The binder covers a helical, largely hydrophobic surface of the target, the protein with UniProt accession A7UA95. Aromatic and aliphatic side chains make up most of this patch, with polar and charged groups among them.

Target sequence: ASLSLLSISDLVPDLQFIFFWMSNAIEILYFIQQKSPAYMQTIELMDDKAGSKESLLSATISANEEAMTILEEVIMYTFQQCVYYITKTLYVVLPGLLDCNPFGTEPSSEQCRRAAGVCVCAVCVMPEAVRRVVSVFQTTSDLLQQYQVHSEIQSQMFAYLFFFTNVSLFNQLIDKGPARGWFQRSRVLQIQASVKILLDWAKGAGHNHLAQKFFAKFCSTVTILASPPQQLSQMSWKALCAEHPSLKPVQLHRILTQYQLMAELGPLPIWQPSSEDEAYIYRTVDLLESFENH

Starting design, an 86-residue minibinder: SDEAERMAEDARRMIEEAQRLAEQGNHEEAIRLLLEAAEIAARSGDPYLIAKVALTAIVIAIQTGDEDVLRRAEEILRRAKELMRS

A model of the two together, with the target as the first chain:
Amino acid sequence: ASLSLLSISDLVPDLQFIFFWMSNAIEILYFIQQKSPAYMQTIELMDDKAGSKESLLSATISANEEAMTILEEVIMYTFQQCVYYITKTLYVVLPGLLDCNPFGTEPSSEQCRRAAGVCVCAVCVMPEAVRRVVSVFQTTSDLLQQYQVHSEIQSQMFAYLFFFTNVSLFNQLIDKGPARGWFQRSRVLQIQASVKILLDWAKGAGHNHLAQKFFAKFCSTVTILASPPQQLSQMSWKALCAEHPSLKPVQLHRILTQYQLMAELGPLPIWQPSSEDEAYIYRTVDLLESFENH
Amino acid sequence: SDEAERMAEDARRMIEEAQRLAEQGNHEEAIRLLLEAAEIAARSGDPYLIAKVALTAIVIAIQTGDEDVLRRAEEILRRAKELMRS
Repeated sequence: ASLSLLSISDLVPDLQFIFFWMSNAIEILYFIQQKSPAYMQTIELMDDKAGSKESLLSATISANEEAMTILEEVIMYTFQQCVYYITKTLYVVLPGLLDCNPFGTEPSSEQCRRAAGVCVCAVCVMPEAVRRVVSVFQTTSDLLQQYQVHSEIQSQMFAYLFFFTNVSLFNQLIDKGPARGWFQRSRVLQIQASVKILLDWAKGAGHNHLAQKFFAKFCSTVTILASPPQQLSQMSWKALCAEHPSLKPVQLHRILTQYQLMAELGPLPIWQPSSEDEAYIYRTVDLLESFENH
Repeated sequence: SDEAERMAEDARRMIEEAQRLAEQGNHEEAIRLLLEAAEIAARSGDPYLIAKVALTAIVIAIQTGDEDVLRRAEEILRRAKELMRS
């Protein structure tokens, strides 16, 4: 009863309510756009006595502006409410991606690992923690399609959900990773596998480009941490910055520091930040990302 | 015509009053005015007034916790959409 975990299924009625009214607001927008040319033509054809044509045109422009203002407010409010409910659930379920073992989700996990070279994904079951996250994205997709929400609004919603996922996972990894052992190579490979399941969902749902853009920081972090030492130790600071532009210098520096500890590497000269980046790292103490979209 | 112009002015005043009542939390009275305004707005021939009625009903619907007010806001929206199709 005091459990703060929200299932997306518990929020479906609230989301259905919001999407119903959002879709109706969009329908009103369509009505205005369809009727405006004919109505303006009607005014244009009127007998222009005592300036009534000019006065009506002015009132019409004012009425249109007022209607569009209300419409914008409704759409923004309903979008924000949808995002609030969905991300509230995401916030609770996302940490499970960092702790789950996608390779050992069943009692016969040894069998699944032994078959890895032959048919890995054919016999593996999606871990519960990953399923909970994917369910949030899938349920959101199903509702948006059910209510025929305009594709542009759908894209904006998923862009924000991937951004939120990115910030949430990155911040938790940076903040709690050392204490939780999340930088250990075996754990990183498990995280990478879990993230791949979500990315595969995004690709199948037609949102690959949004995931690539807005989930980039966490994915880059996991890619670096999962890299073999022989491969990563050959890449200079400049090359790593170019390969991973989503990472701020202070963030890349922290990730490389954790990698060195995990791989038992000493300082590498080619990982020395440029003098410009080094000055930035000195001044910057905040490694965490903001949930504000800039 | 003078009658259509008067109807538009009447509808406009009723919609503005409904918006003020809704801002004050008096959603029941706002809804009552909007239902009356919808019919007058449709007869005025001004599509923006009908749209404004519908949008104001939507605003009330997303703010109310009262199931009766919600049901009536849905009825106003349905009626406004019928009038939009004519």

The binder's third and fourth helices lie across a site running from target F17 and W21, past I28 and F31, to Y39. Each variant is made from the best design so far, called the baseline, and compared with it. Edits always refer to binder residues. All structures and changes in binding here come from computation, not measurement.

## Variant 1

Binder I62 rests against target W21 and Y77, binder L70 meets target F17 and W21, and binder I76 has no steady contact. Is I62→F/L70→I/I76→V an upgrade?

No, it is predicted to be more of a sidegrade, and the baseline stays. F62 adds target F17 and T78 to its partners, I70 keeps only target F17, and V76 remains off the interface. Gains and losses may offset each other.

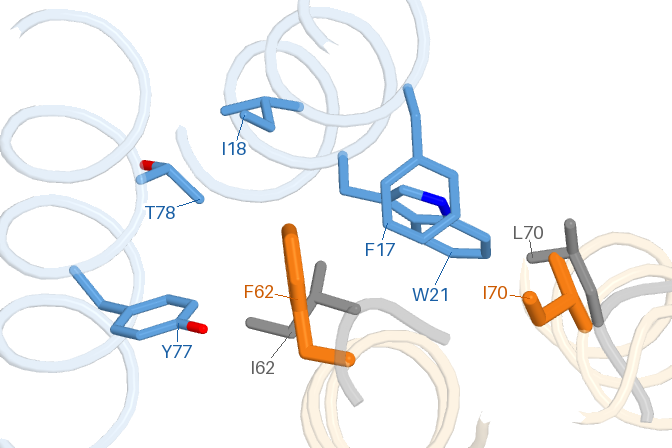
I62→F and L70→I, with old side chains gray, new ones orange, and target F17, W21, Y77 and T78 blue. In every panel, a dashed line is a polar contact in that particular model; only those that persist from model to model count as bonds in the text.

## Variant 2

Binder P47 touches target F31, K35 and Y39, while binder A61 and L70 share target W21, with L70 also reaching target F17. Does P47→L/A61→L/L70→G at least match the baseline?

No, predicted binding falls far short, and the edits are dropped. The complex cannot be modelled reliably, so the new contacts are unknown. Glycine may destabilize helix 4, or leucine at 61 may crowd target W21, but no single edit can be blamed.

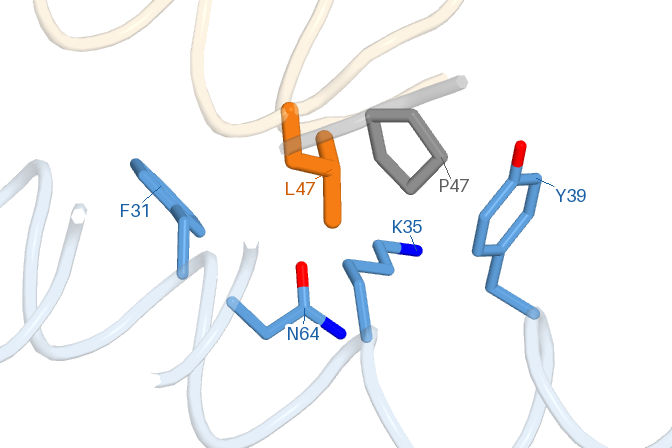
P47→L beside target F31, K35, Y39 and N64.

## Variant 3

Binder G45, in a loop, grazes target Y39. On helix 4, E74 lies against target W21, and M84 against target I28 and F31. Is there reason to worry that G45→W/E74→F/M84→W might wreck binding?

Yes, binding is predicted to worsen greatly, so the baseline stands. No trustworthy bound arrangement emerges. Three new aromatic side chains may be more bulk than the interface or the binder's fold can accommodate.

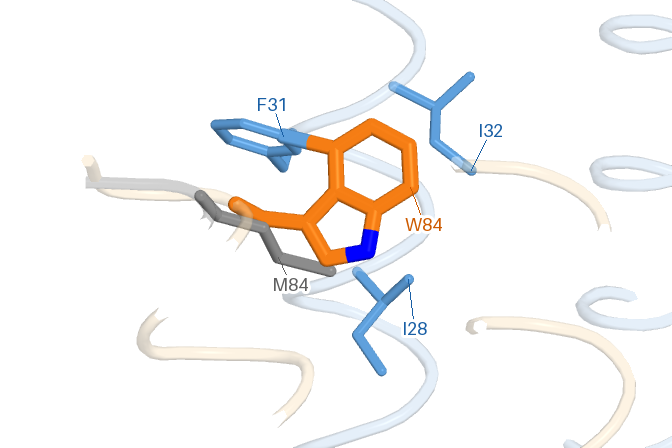
M84→W beside target I28, F31 and I32.

## Variant 4

Binder I62 still contacts target W21 and Y77, L70 contacts target F17 and W21, and I76 has no steady partner. What is the expected effect of I62→L/L70→M/I76→V?

It is expected to enhance binding, and all three edits enter the baseline. L62 keeps target W21 and Y77 and adds target T78, M70 only brushes target W21, and V76 stays out of contact. Leucine may fit this end of the site better than isoleucine or phenylalanine, although its contribution is not isolated.

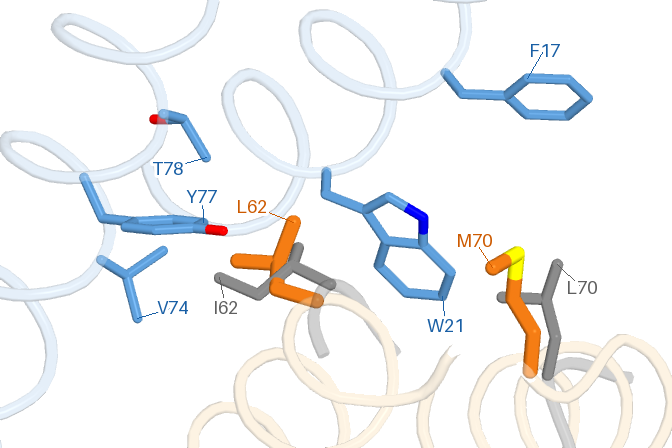
I62→L and L70→M among target F17, W21, V74, Y77 and T78.

## Variant 5

Binder R13, on helix 1, has no lasting contact, whereas L55, on helix 3, nestles among target I28, A67, I70 and L71. Is R13→E/L55→I an upgrade?

No, the prediction is a sidegrade, and neither edit is kept. I55 meets the same residues, suggesting that this hydrophobic patch accepts either isomer, and E13 stays off the interface. Binder Y48 gains a hydrogen bond to target N64 but loses touch with target I32.

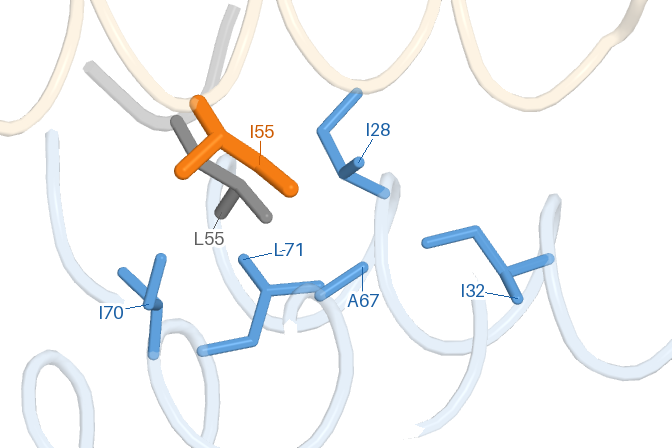
L55→I among target I28, I32, A67, I70 and L71.

## Variant 6

Binder A51 touches target I32, one helical turn from where L55 meets target I28, A67, I70 and L71. Does A51→V/L55→I clear the bar of equalling the baseline?

Yes, it matches the baseline in predicted binding, though it does not replace it. V51 adds target I28 and F31, while I55 gives up target I28. Binder D46, P47 and I50 each lose some packing, so the edits seem to redistribute contact without improving the fit.

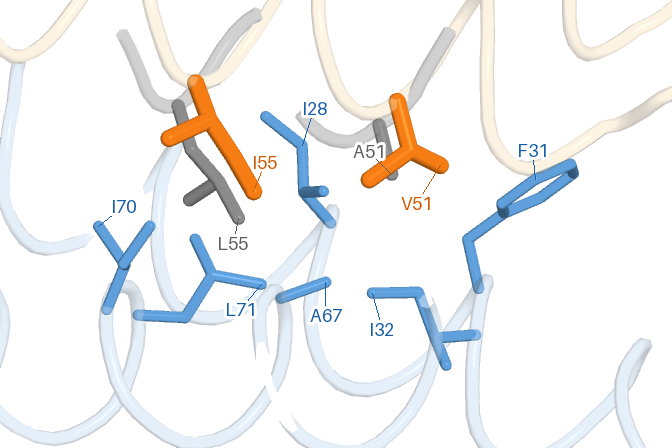
A51→V and L55→I with target I28, F31, I32, A67, I70 and L71.

## Variant 7

Binder K52, on helix 3, forms a salt bridge with target E66 and leans on target A67. Should K52→Y raise fears for binding?

Yes, binding is predicted to become much worse, and lysine stays. Y52 lies against target I70 and cannot form the salt bridge. Binder R12 pairs with target E66 instead, but binder E16 also comes close to that like charge. The lost pairing, the repulsion and the bulky ring could all contribute.

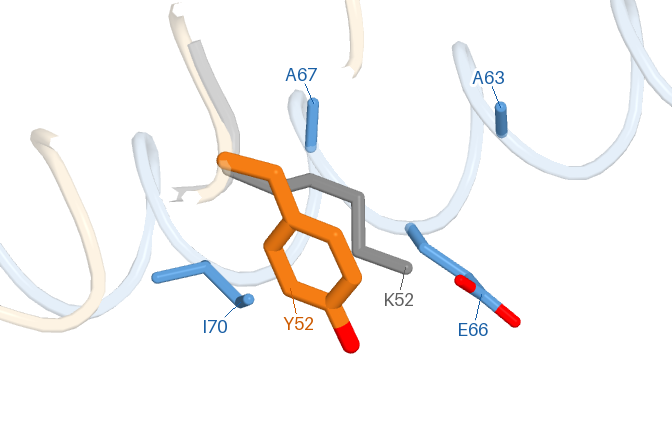
K52→Y near target A63, E66, A67 and I70.

## Variant 8

Binder G45 makes only glancing contact with target Y39. What is G45→N expected to do to binding?

It is expected to have essentially no effect and is not carried forward. N45 touches target Y39 just as lightly, and binder A51 picks up target F31. This loop position probably lies too far out for a small polar side chain to matter.

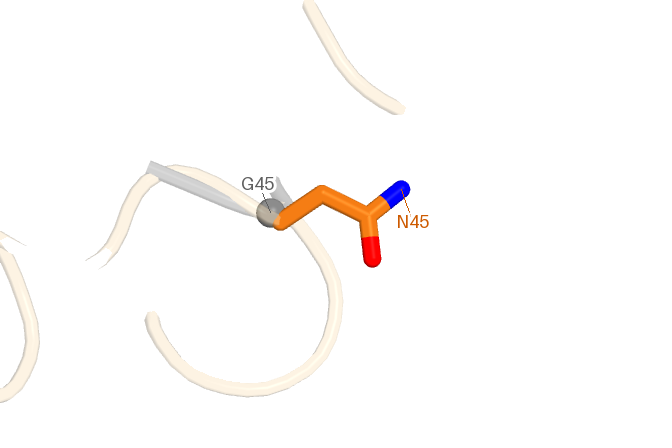
G45→N, with no target residue near enough to be drawn.

## Variant 9

Binder Q19, on helix 1, skims target I70, and binder M70 skims target W21. Is Q19→L/M70→I a step up?

No, it is a computed step sideways, leaving the baseline unchanged. L19 has no steady contact, binder I70 settles against target F17, and binder K52 loses its packing with target A67. Exchanging such peripheral contacts appears to matter little.

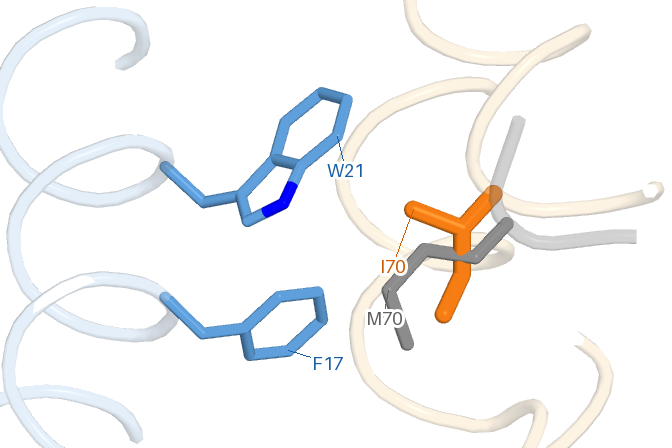
M70→I beside target F17 and W21.

## Variant 10

Binder A38, on helix 2, has no steady contact, and I50 touches target F31. Binder L55 sits among target I28, A67, I70 and L71, while binder M70 grazes target W21. Is A38→V/I50→L/L55→I/M70→I at least as good as the baseline?

Yes, it is predicted to surpass it slightly, and it becomes the new baseline. Neither V38 nor L50 holds a target contact, I55 retains leucine's partners, and binder I70 meets target F17. Binder Y48 gains a hydrogen bond to target N64, and A51 gains target F31. These gains also appear in neutral variants, so the contacts do not explain the small advantage.

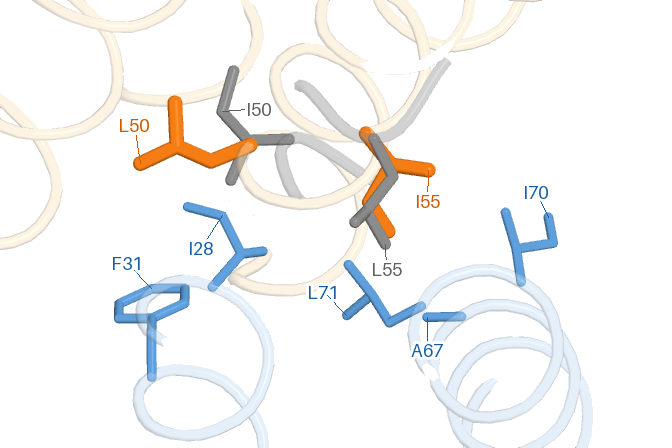
I50→L and L55→I with target I28, F31, A67, I70 and L71.

## Variant 11

Binder E9, on helix 1, is off the interface, G45 brushes target Y39, and A51 now contacts target F31 and I32. Is E9→L/G45→N/A51→V cause for concern?

No, it seems to leave predicted binding alone, and the baseline stays. L9 and N45 find no new partners, while V51 keeps only target I32. Binder D46 and P47 lose some packing, which suggests that those edge contacts count for little.

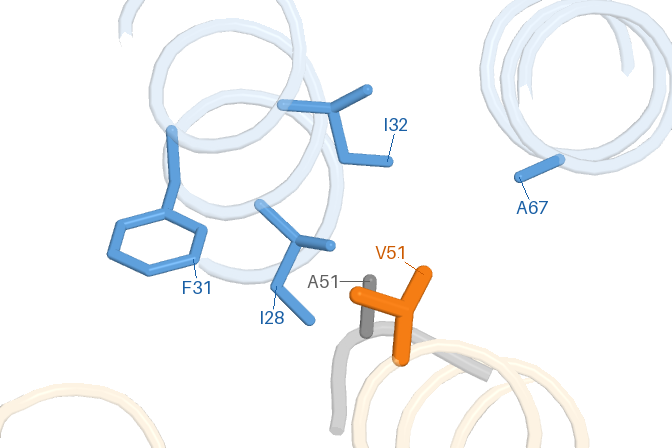
A51→V near target I28, F31, I32 and A67.

## Variant 12

Binder A51 offers just a methyl group to target F31 and I32. What effect on binding is expected from A51→Y?

It is expected to enhance binding, and the edit joins the baseline. Y51 has the same partners, but its ring probably covers them more fully than alanine or valine can, with aromatic packing against target F31. Binder R85 also reaches that residue, while binder D46 and P47 lose contacts. Because this edit comes alone, it earns the credit.

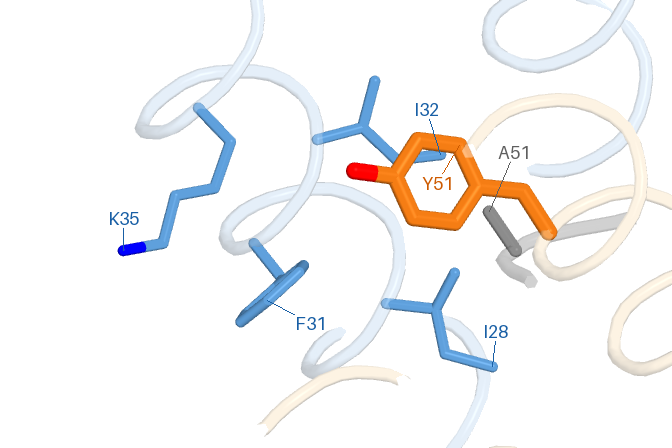
A51→Y beside target I28, F31, I32 and K35.

## Variant 13

Binder Y48 contacts target I32, Y39, T60, A63 and N64, with hydrogen bonds to target S36 and N64. Binder I70 touches target F17, and M84 touches target I28 and F31. Is Y48→M/I70→A/M84→V an upgrade?

No, it is modelled as a sidegrade and is set aside. M48 keeps only its packing with target A63 and N64, and A70 lightly brushes target F17 and W21. V84 meets target F31 and K35, forming a backbone hydrogen bond with the latter. New packing by binder A54, L77 and K81 may help offset the losses. Binder K52 also loses its salt bridge, so that loss alone may not explain variant 7.

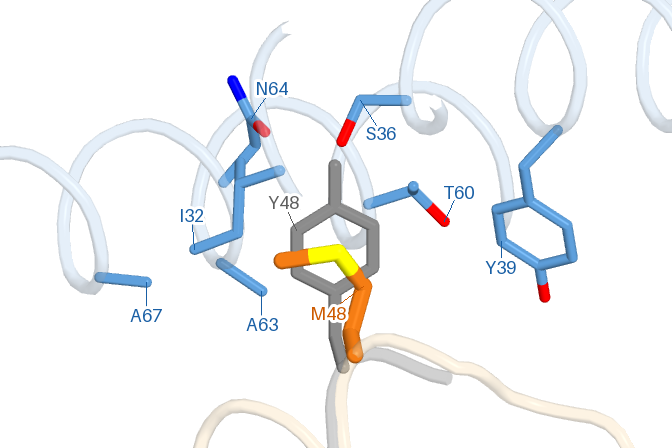
Y48→M among target I32, S36, Y39, T60, A63 and N64.

## Variant 14

On helix 3, binder I58 presses against target W21 and A25, and L62 against target W21 and T78. Does I58→W/L62→T meet the bar set by the baseline?

No, it is predicted to miss by a wide margin, and both edits are discarded. The binder's placement is too uncertain to assign contacts. Tryptophan may overfill the space beside target W21, and the smaller, polar threonine may weaken hydrophobic packing, but their effects cannot be separated.

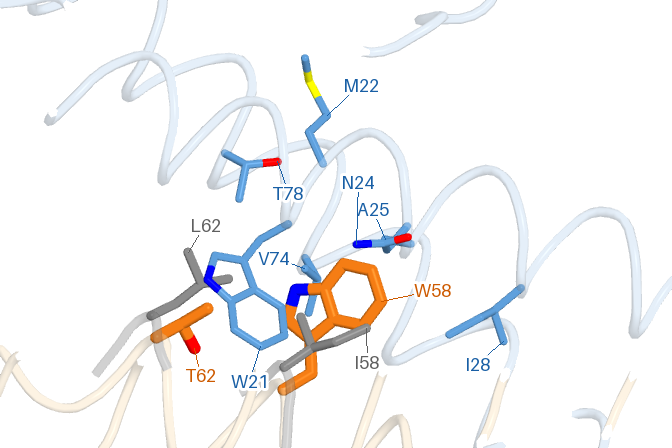
I58→W and L62→T with target W21, N24, A25, I28, V74 and T78.

## The overall best design

The best design is variant 12, which carries A38→V/I50→L/A51→Y/L55→I/I62→L/L70→I/I76→V relative to the start. It is predicted to bind far better than the starting design, and its interface is modelled with confidence.

Final sequence: SDEAERMAEDARRMIEEAQRLAEQGNHEEAIRLLLEAVEIAARSGDPYLLYKVAITAIVIALQTGDEDVIRRAEEVLRRAKELMRS

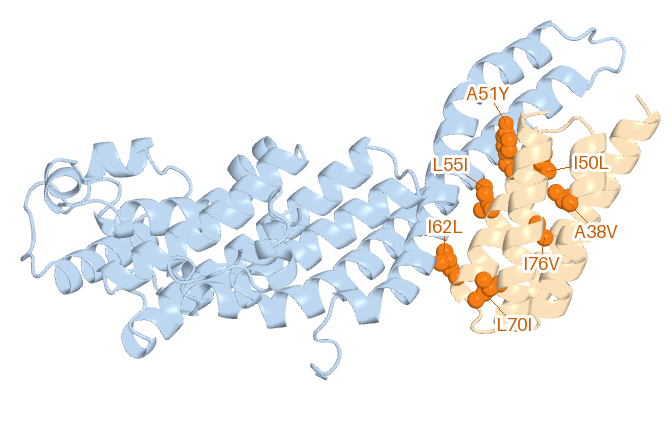
The whole final complex, with the target pale blue, the binder pale orange, and side chains that differ from the start as orange spheres.

## What this target wants

The predictions favor a hydrophobic face on binder helix 3. The clearest gain is tyrosine at 51, against target F31 and I32. Leucine or isoleucine suits position 55, against target A67, I70 and L71. Around target W21, the favored design places binder I58, A61 and L62, supported by A73, E74 and L77 from helix 4, while binder M84 covers target I28 and F31.

Polar contacts border this core. Binder K52 pairs with target E66, binder K81 and R85 pair with target E27, and binder Y48 forms hydrogen bonds to target S36 and N64. Of these, lysine at 52 has the most direct support, while Y48 can be replaced alongside other edits at little predicted cost. Binder position 70 accepts several nonpolar side chains.

The predictions argue against tyrosine at 52. With less certainty about the individual edits, they also disfavor combinations that put extra bulk at 58 or 61, threonine at 62, leucine at 47, glycine at 70, or aromatics at 45, 74 and 84.